# Redesigning a minibinder for an Oppiella nova protein

The target is a lipocalin/cytosolic fatty-acid binding domain-containing protein from Oppiella nova.

Target sequence: MDQFIGKFVQTSSNNMEGYLTAFGQADKIPIYNSKPRVLEVSKLGAVYTNKMFTNGCSSVNEFELDKEFDATLPDGTPCRAVMTLDGNRLVERRTRRGIIEIENIREFVGNELRMTITIGSVISGMTFARQ

Starting binder: FEAVERALRLYRRLSRRERRRVLRRATRRALAGEEEEEDTEEARMIRALADLISLQQAITGSRNFTFE

A model of the two together, with the target as the first chain:
């Protein structure tokens, strides 16, 4: 888990415009494209704080590994999320009605942090560089 | 873009109490779909900030947002 702690700046994206279009956010693609995202993960005791920042806005989740927390699907629908460490991959699974709707996987490929988001047939992601 | 940048500049000049109020309204608009029909500077700021929150929510699945 320690390798995922730190500050990371977005270096690329893959099919994030397709992702945003598929979930009713196509009109916000110019905002998405205007600035890179900054991902920051910290730990206090057993609680991790996952913060993503861009355009003056931060989104924040607090979680413990393997414990459910409240989240949303891309369309805003409430769901439950769990963060699991699977070898060298940090896996977020968001579930509704007992069905996994989203997997968001973080993994290092060399020095690059790669985030892959899978929901239905839509596969997208971002890469980040450690600061 | 311009609307977002203007909204952030206005937000940064607000008092701490006003920032909390604006954040609550922008978050409620983004997550609950509440609409404002007014065409005031404050309403335009709230709509732009809500757009930022909507984008962040769609990407992250978070329910908790702040502005700088």
């Amino acid at each position: 888990m320690d390798q995922f702690i730190g500050k990371f700046v977005q270096t690329s994206s893959n099919n994030m415009e397709g992702y945003l279009t598929a979930f009713g956010q196509a009109d916000k693609i110019p905002i998405y494209n205007s600035k890179p995202r900054v991902l920051e993960v910290s730990k206090l005791g057993a609680v991790y704080t996952n913060k993503m920042f861009t355009n003056g806005c931060s989104s924040v989740n607090e979680f413990e590994l393997d414990k459910e927390f409240d989240a949303t699907l891309p369309d805003g629908t409430p769901c439950r999320a769990v963060m699991t460490l699977d070898g060298n991959r940090l896996v977020e699974r968001r579930t509704r009605r007992g069905i996994i709707e989203i997997e968001n996987i973080r993994e290092f490929v060399g020095n690059e942090l790669r985030m892959t988001i899978t929901i239905g047939s839509v596969i997208s992601g971002m890469t980040f560089a450690r600061q | 873009f311009e609307a977002v940048e203007r909204a952030l500049r206005l937000y940064r000049r607000l008092s701490r109490r006003e920032r909390r109020r604006v954040l609550r309204r922008a978050t409620r608009r983004a997550l609950a779909g509440e609409e404002e029909e007014e065409d005031t500077e404050e309403a335009r700021m709230i709509r732009a900030l809500a757009d930022l929150i909507s984008l962040q929510q769609a990407i992250t699945g978070s329910r908790n947002f702040t502005f700088e």

All structures and effects here come from a prediction model, and real binding may differ.

## Step 1: F1L and T66S

Problem: What do F1L and T66S do to the starting binder?

Solution: They are predicted to boost binding. F1 only grazes target I31, whereas L1 rests against target S34. Position 66, in the binder's strand, keeps its backbone hydrogen bond to target S58. Either change could be responsible, and both enter the template, the best design so far.

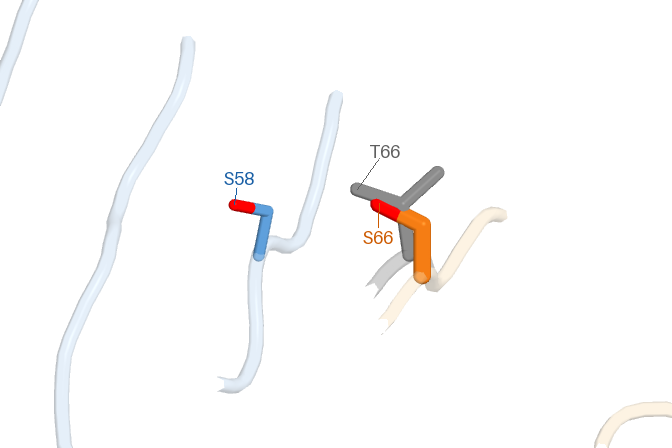
T66S beside target S58, with the old side chain gray, the new one orange and the target blue. Each close-up shows one of several predicted models, with close polar atoms joined by dashes; a bond that most other predictions lack is treated as absent in the text.

## Step 2: Q57F and T60Q

Problem: How do Q57F and T60Q, both in the binder's third helix, fare?

Solution: This variant is expected to be a much weaker binder. F57 touches target G76, but its ring cannot replace glutamine's hydrogen bonds to target T72 and L73. The longer Q60 trades packing against target M52 for hydrogen bonds to target N50 and S59. The template stands.

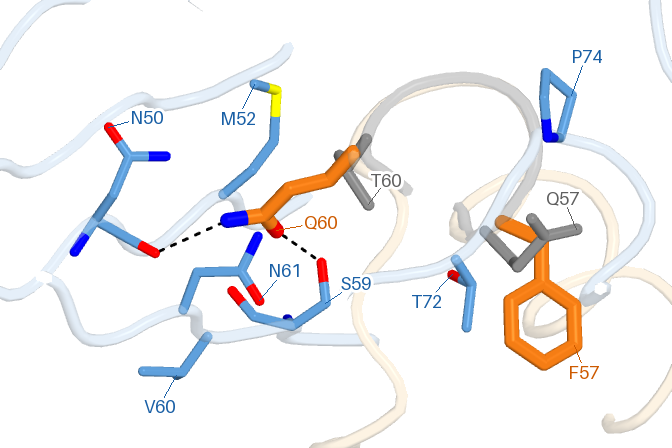
T60Q and Q57F among target N50, M52, S59 and T72.

## Step 3: L8H and E68W

Problem: What follows from L8H, in the first helix, and E68W, at the binder's end?

Solution: The pair is predicted to be harmful and is dropped. H8 exchanges contact with target G56 for a hydrogen bond to the target's N55 backbone. W68 keeps its backbone bond to target G56 but leaves target F53. Packing around target K28 also thins, which may contribute.

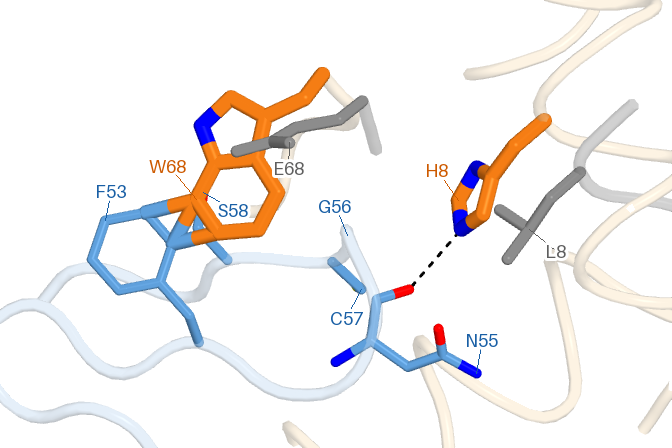
E68W and L8H near target F53, N55 and G56.

## Step 4: L52V and A58V

Problem: What happens when L52V and A58V put two valines in the third helix?

Solution: A stronger binder is expected, and both join the template. V52 touches target N55 as well as C57. V58 retains alanine's contacts and adds packing against target Y19 and P74, suggesting that it fills space alanine leaves empty.

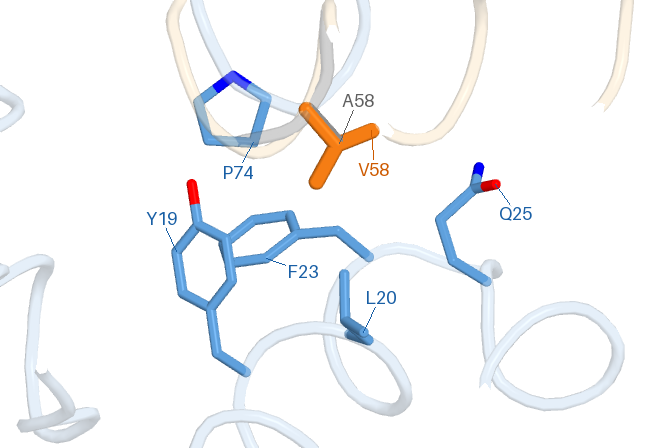
A58V with target Y19, Q25 and P74.

## Step 5: I53V and Q57L

Problem: How does the template respond to I53V and Q57L?

Solution: These changes are predicted to diminish binding, so neither stays. Position 53 has little contact with the target either way. L57 lies against target T72 without glutamine's hydrogen bonds, and binder G61 loses a bond to that threonine too. Lost polar contacts are the likelier cause.

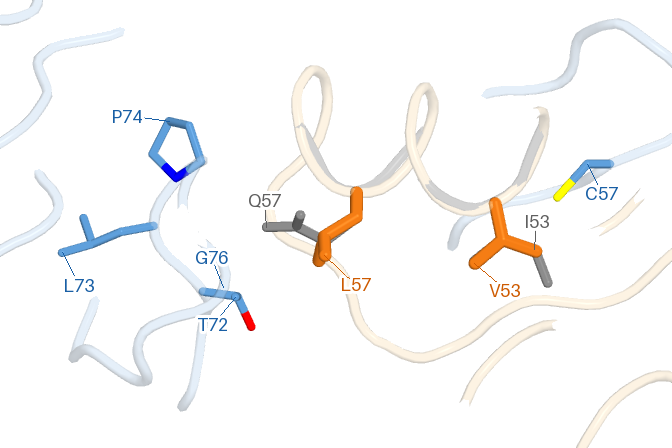
Q57L and I53V with target C57, T72 and L73.

## Step 6: D51N and G61E

Problem: What is the effect of D51N with G61E?

Solution: It is predicted to be very harmful, and both are discarded. In the template, D51 touches target K28, and G61, just past the third helix, bonds through its backbone to target T72. The variant cannot be placed reliably. Perhaps this loop needs glycine's small size and flexibility.

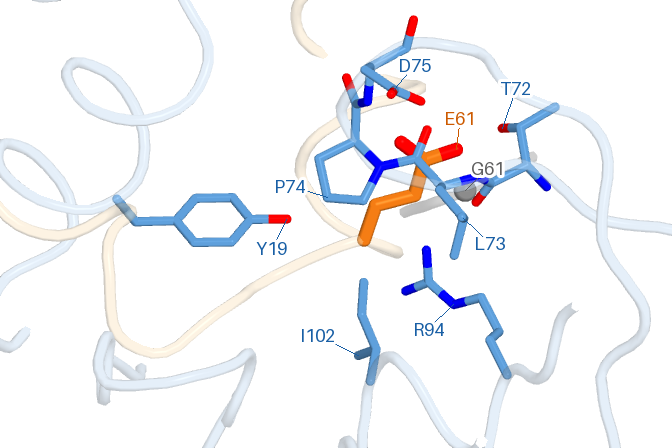
G61E overlaid on the template's pose, near target T72, L73 and R94.

## Step 7: L55V and E68L

Problem: Where do L55V and E68L lead?

Solution: A far weaker binder is expected, leaving the template unchanged. Binder L55 sits among target L20, K28, I31 and Y32, while E68 meets target F53 and G56. Valine may be too short for leucine's site, but the variant has no dependable pose to show this.

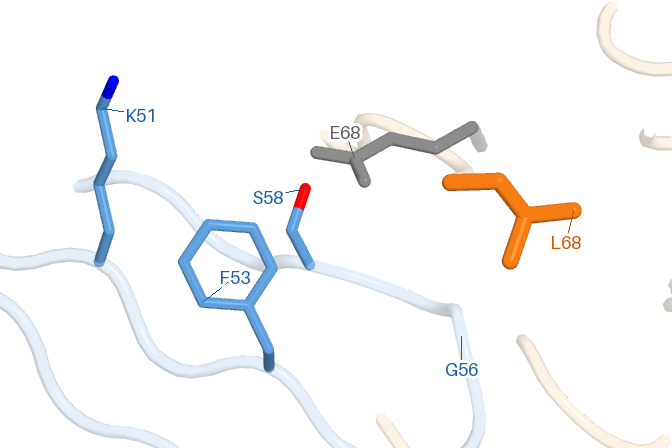
E68L near target K51, F53 and G56.

## Step 8: D51A and S66A

Problem: What do two alanines, D51A and S66A, do?

Solution: They are predicted to diminish binding and are set aside. A51 still touches target K28, and A66 keeps the backbone bond to target S58. Only binder S54's contact with that lysine disappears, so the contacts explain little.

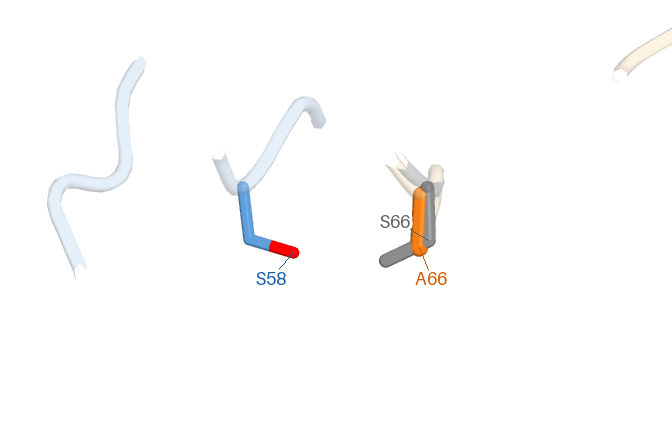
S66A opposite target S58.

## Step 9: L1V and S66V

Problem: Do L1V and S66V shift the prediction?

Solution: They are predicted to be harmless but no help, so the template stays. V1 adds target P30 to its contact with target S34. V66 preserves the bond to target S58, which involves only backbone atoms.

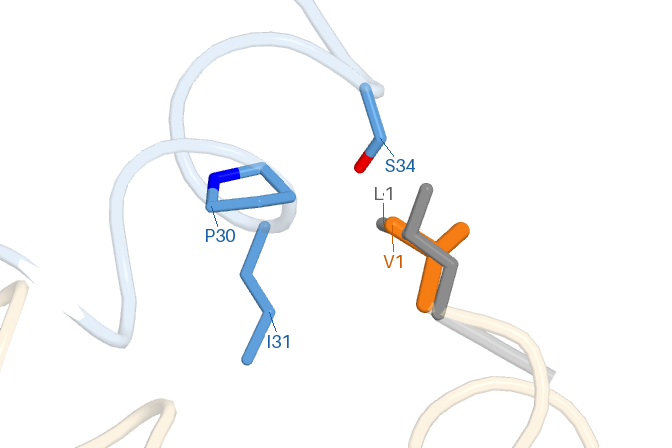
L1V beside target P30, I31 and S34.

## Step 10: V58Y and E68Y

Problem: How do two tyrosines, V58Y and E68Y, compare with the template?

Solution: The variant is expected to be a weaker binder and is not kept. Y58 stops packing against target Y19, but reaches target F23 and D75 and hydrogen-bonds to target Q25 and P74. Y68 adds packing against target G56 and C57. These richer contacts do not explain the decline.

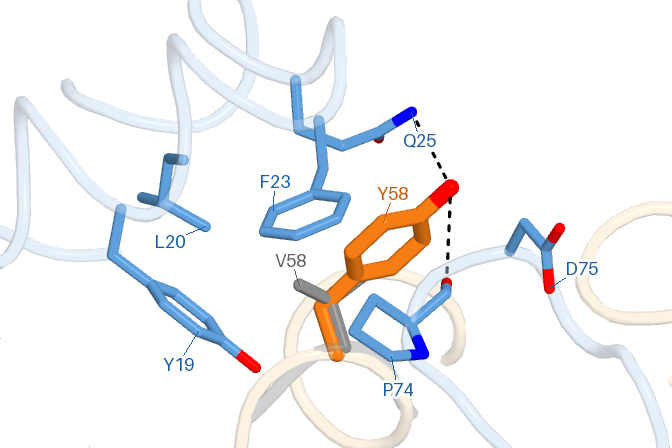
V58Y among target Y19, F23, Q25, P74 and D75.

## Step 11: D51P and N64R

Problem: What comes of D51P in the third helix and N64R in the strand?

Solution: The predicted effect is neutral, and neither is adopted. P51 still touches target K28. R64 keeps its backbone bond to target V60 and adds a salt bridge to target E62, possibly offset by packing lost at binder V4 and F67.

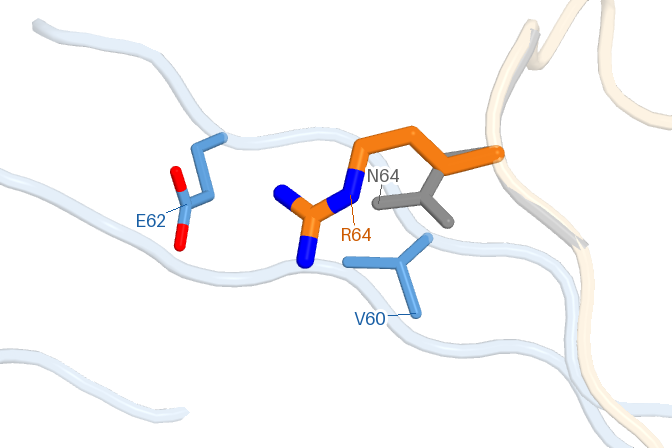
N64R with target V60 and E62.

## Step 12: Q57F and N64D

Problem: How does Q57F fare alongside N64D?

Solution: This pairing is predicted to be harmful, and the template holds. F57 touches target T72 and G76 but forfeits glutamine's hydrogen bonds. D64 loses the backbone pairing with target V60 and bonds to target S59 instead, which may loosen the strand.

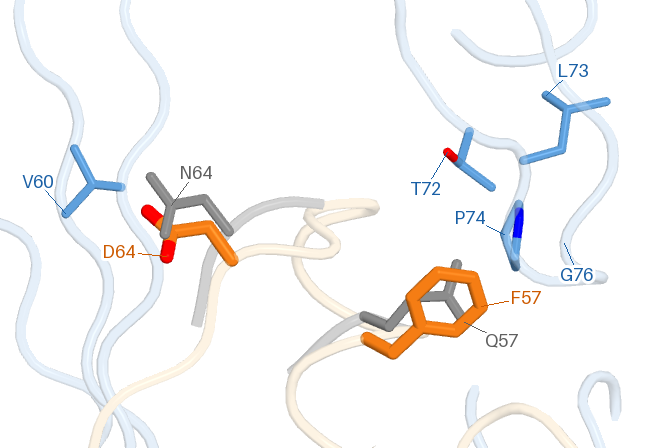
Q57F and N64D near target V60, T72 and G76.

## Step 13: L8F and F67M

Problem: What results from L8F and F67M?

Solution: A weaker binder is expected, so both are dropped. F8 touches target N55 as well as G56. M67 keeps target C57 but loses target G56, perhaps because a flexible chain covers this patch less well than a flat ring.

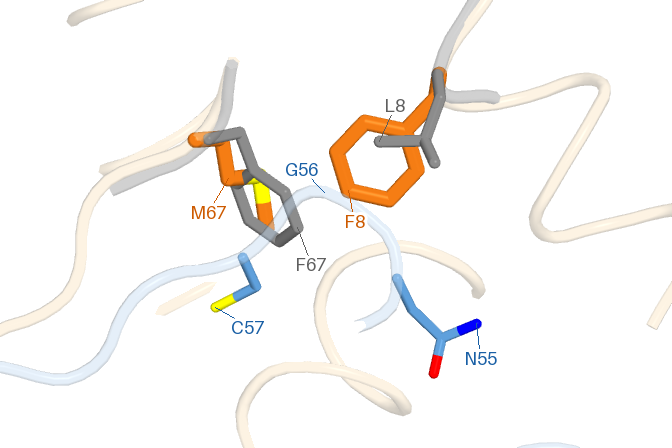
L8F and F67M around target N55, G56 and C57.

## Step 14: V4F and F65Y

Problem: How do V4F and F65Y affect the design?

Solution: They are predicted to diminish binding and are left out. Position 4 moves from target I31 to target N55, while Y65 keeps target S59 but loses target C57. Several other contacts shift, so the added bulk may disturb the fit.

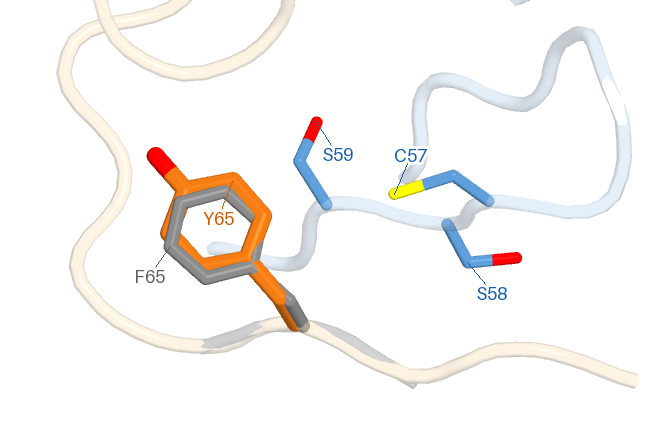
F65Y along target C57, S58 and S59.

## Step 15: I59L and T60N

Problem: What do I59L and T60N do at the end of the third helix?

Solution: They are predicted to diminish binding sharply, and neither stays. L59 keeps target Y32 but trades target M16 and L20 for T54. N60 still touches target M52 and adds hydrogen bonds to target S59. The new polar contacts may not repay the lost hydrophobic packing.

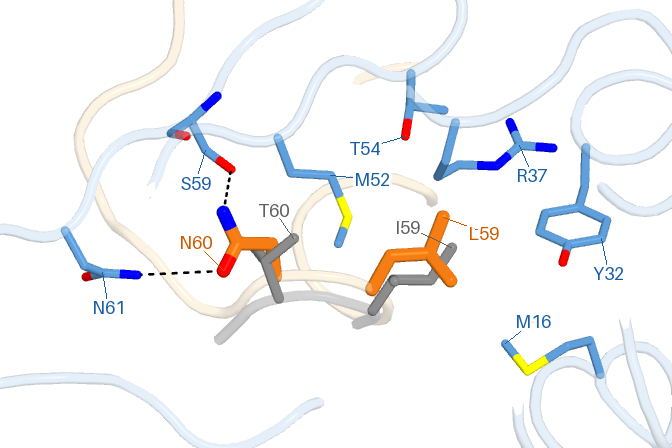
I59L and T60N among target M16, Y32, M52, T54 and S59.

## Step 16: V58M and I59L

Problem: What if I59L comes with V58M instead?

Solution: This pair is predicted to be harmless, without displacing the template. L59 again leaves target M16 and L20, now for target R37 and M52. The longer M58 reaches target L20 and F23, possibly compensating. The comparison casts suspicion on T60N without isolating it.

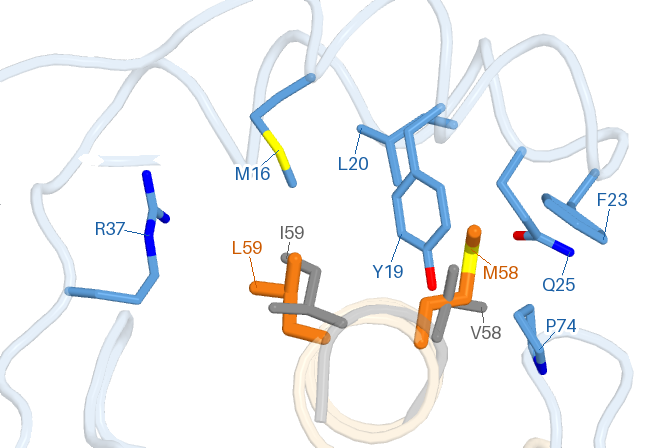
I59L and V58M near target M16, L20, F23 and R37.

## Step 17: L1F and E68I

Problem: What happens with L1F and E68I?

Solution: A much weaker binder is expected, and both are discarded. The template's L1 meets target S34, and its E68 meets target F53 and G56. With no reliable placement for the variant, the cause stays unclear.

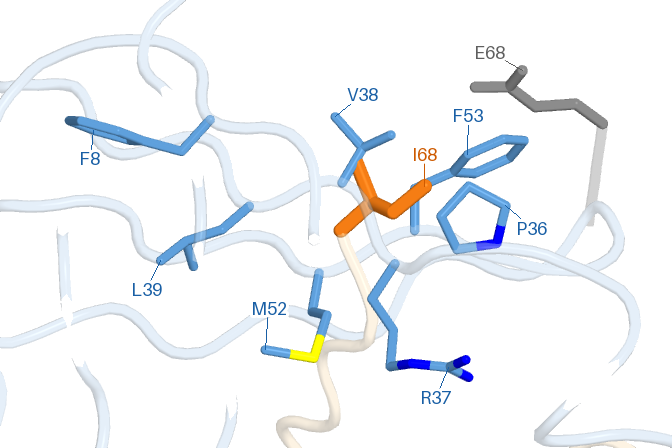
E68I overlaid on the template's pose, near target R37, M52 and F53.

## Step 18: L8N and Q57H

Problem: How do L8N and Q57H fare?

Solution: They are predicted to be helpful, and both enter the template. N8 swaps contact with target G56 for a hydrogen bond to the target's N55 backbone. H57 loses the bond to target L73 but both hydrogen-bonds to and packs against target T72, as a polar ring can. Binder H8 makes the same bond as N8 in step 3, so that bond alone seems insufficient.

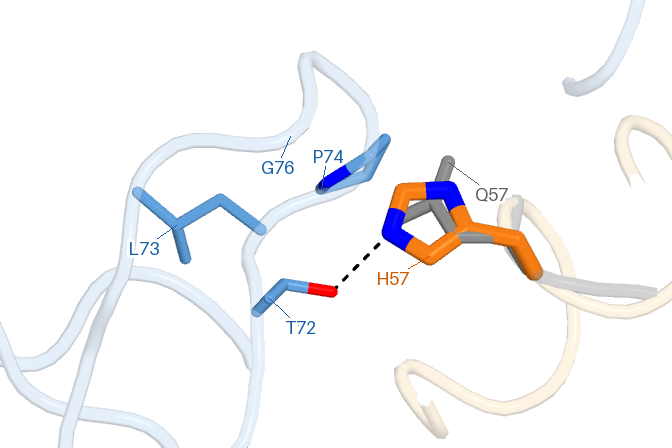
Q57H beside target T72, L73, P74 and G76.

## What the target wants

The best design carries F1L, L8N, L52V, Q57H, A58V and T66S. It is expected to be a far stronger binder than the start, with a confidently predicted interface.

Final binder: LEAVERANRLYRRLSRRERRRVLRRATRRALAGEEEEEDTEEARMIRALADVISLQHVITGSRNFSFE

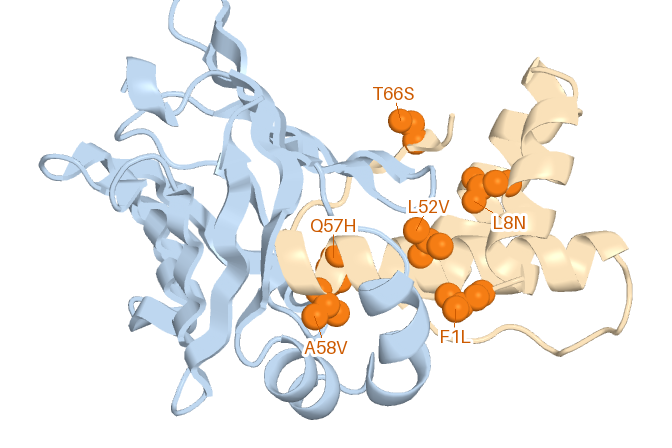
The final complex, with the target pale blue, the binder pale orange and side chains that differ from the start as orange spheres.

The predictions favor a third helix with hydrophobic L55, V58 and I59 facing target M16, Y19, L20, I31 and Y32, and V52 against target N55 and C57. Polar groups complete this helix: binder Q56 bonds to the target backbone, H57 to target T72, and compact T60 to target S59. Binder G61 then leads toward a strand where positions 64, 66 and 68 pair with the target backbone at V60, S58 and G56, while binder F65 and F67 cover target C57. At the binder's other end, L1, V4 and N8 lie along target I31, S34 and N55.

Because changes come in pairs, individual blame remains an inference. Still, the predictions disfavor designs with a purely hydrophobic residue at binder position 57, an amide at 60, tyrosine at 58 or a hydrophobic replacement for E68, as well as those that shorten L55, replace G61 or alter the strand's phenylalanines. Extra contacts alone do not reliably improve predicted binding.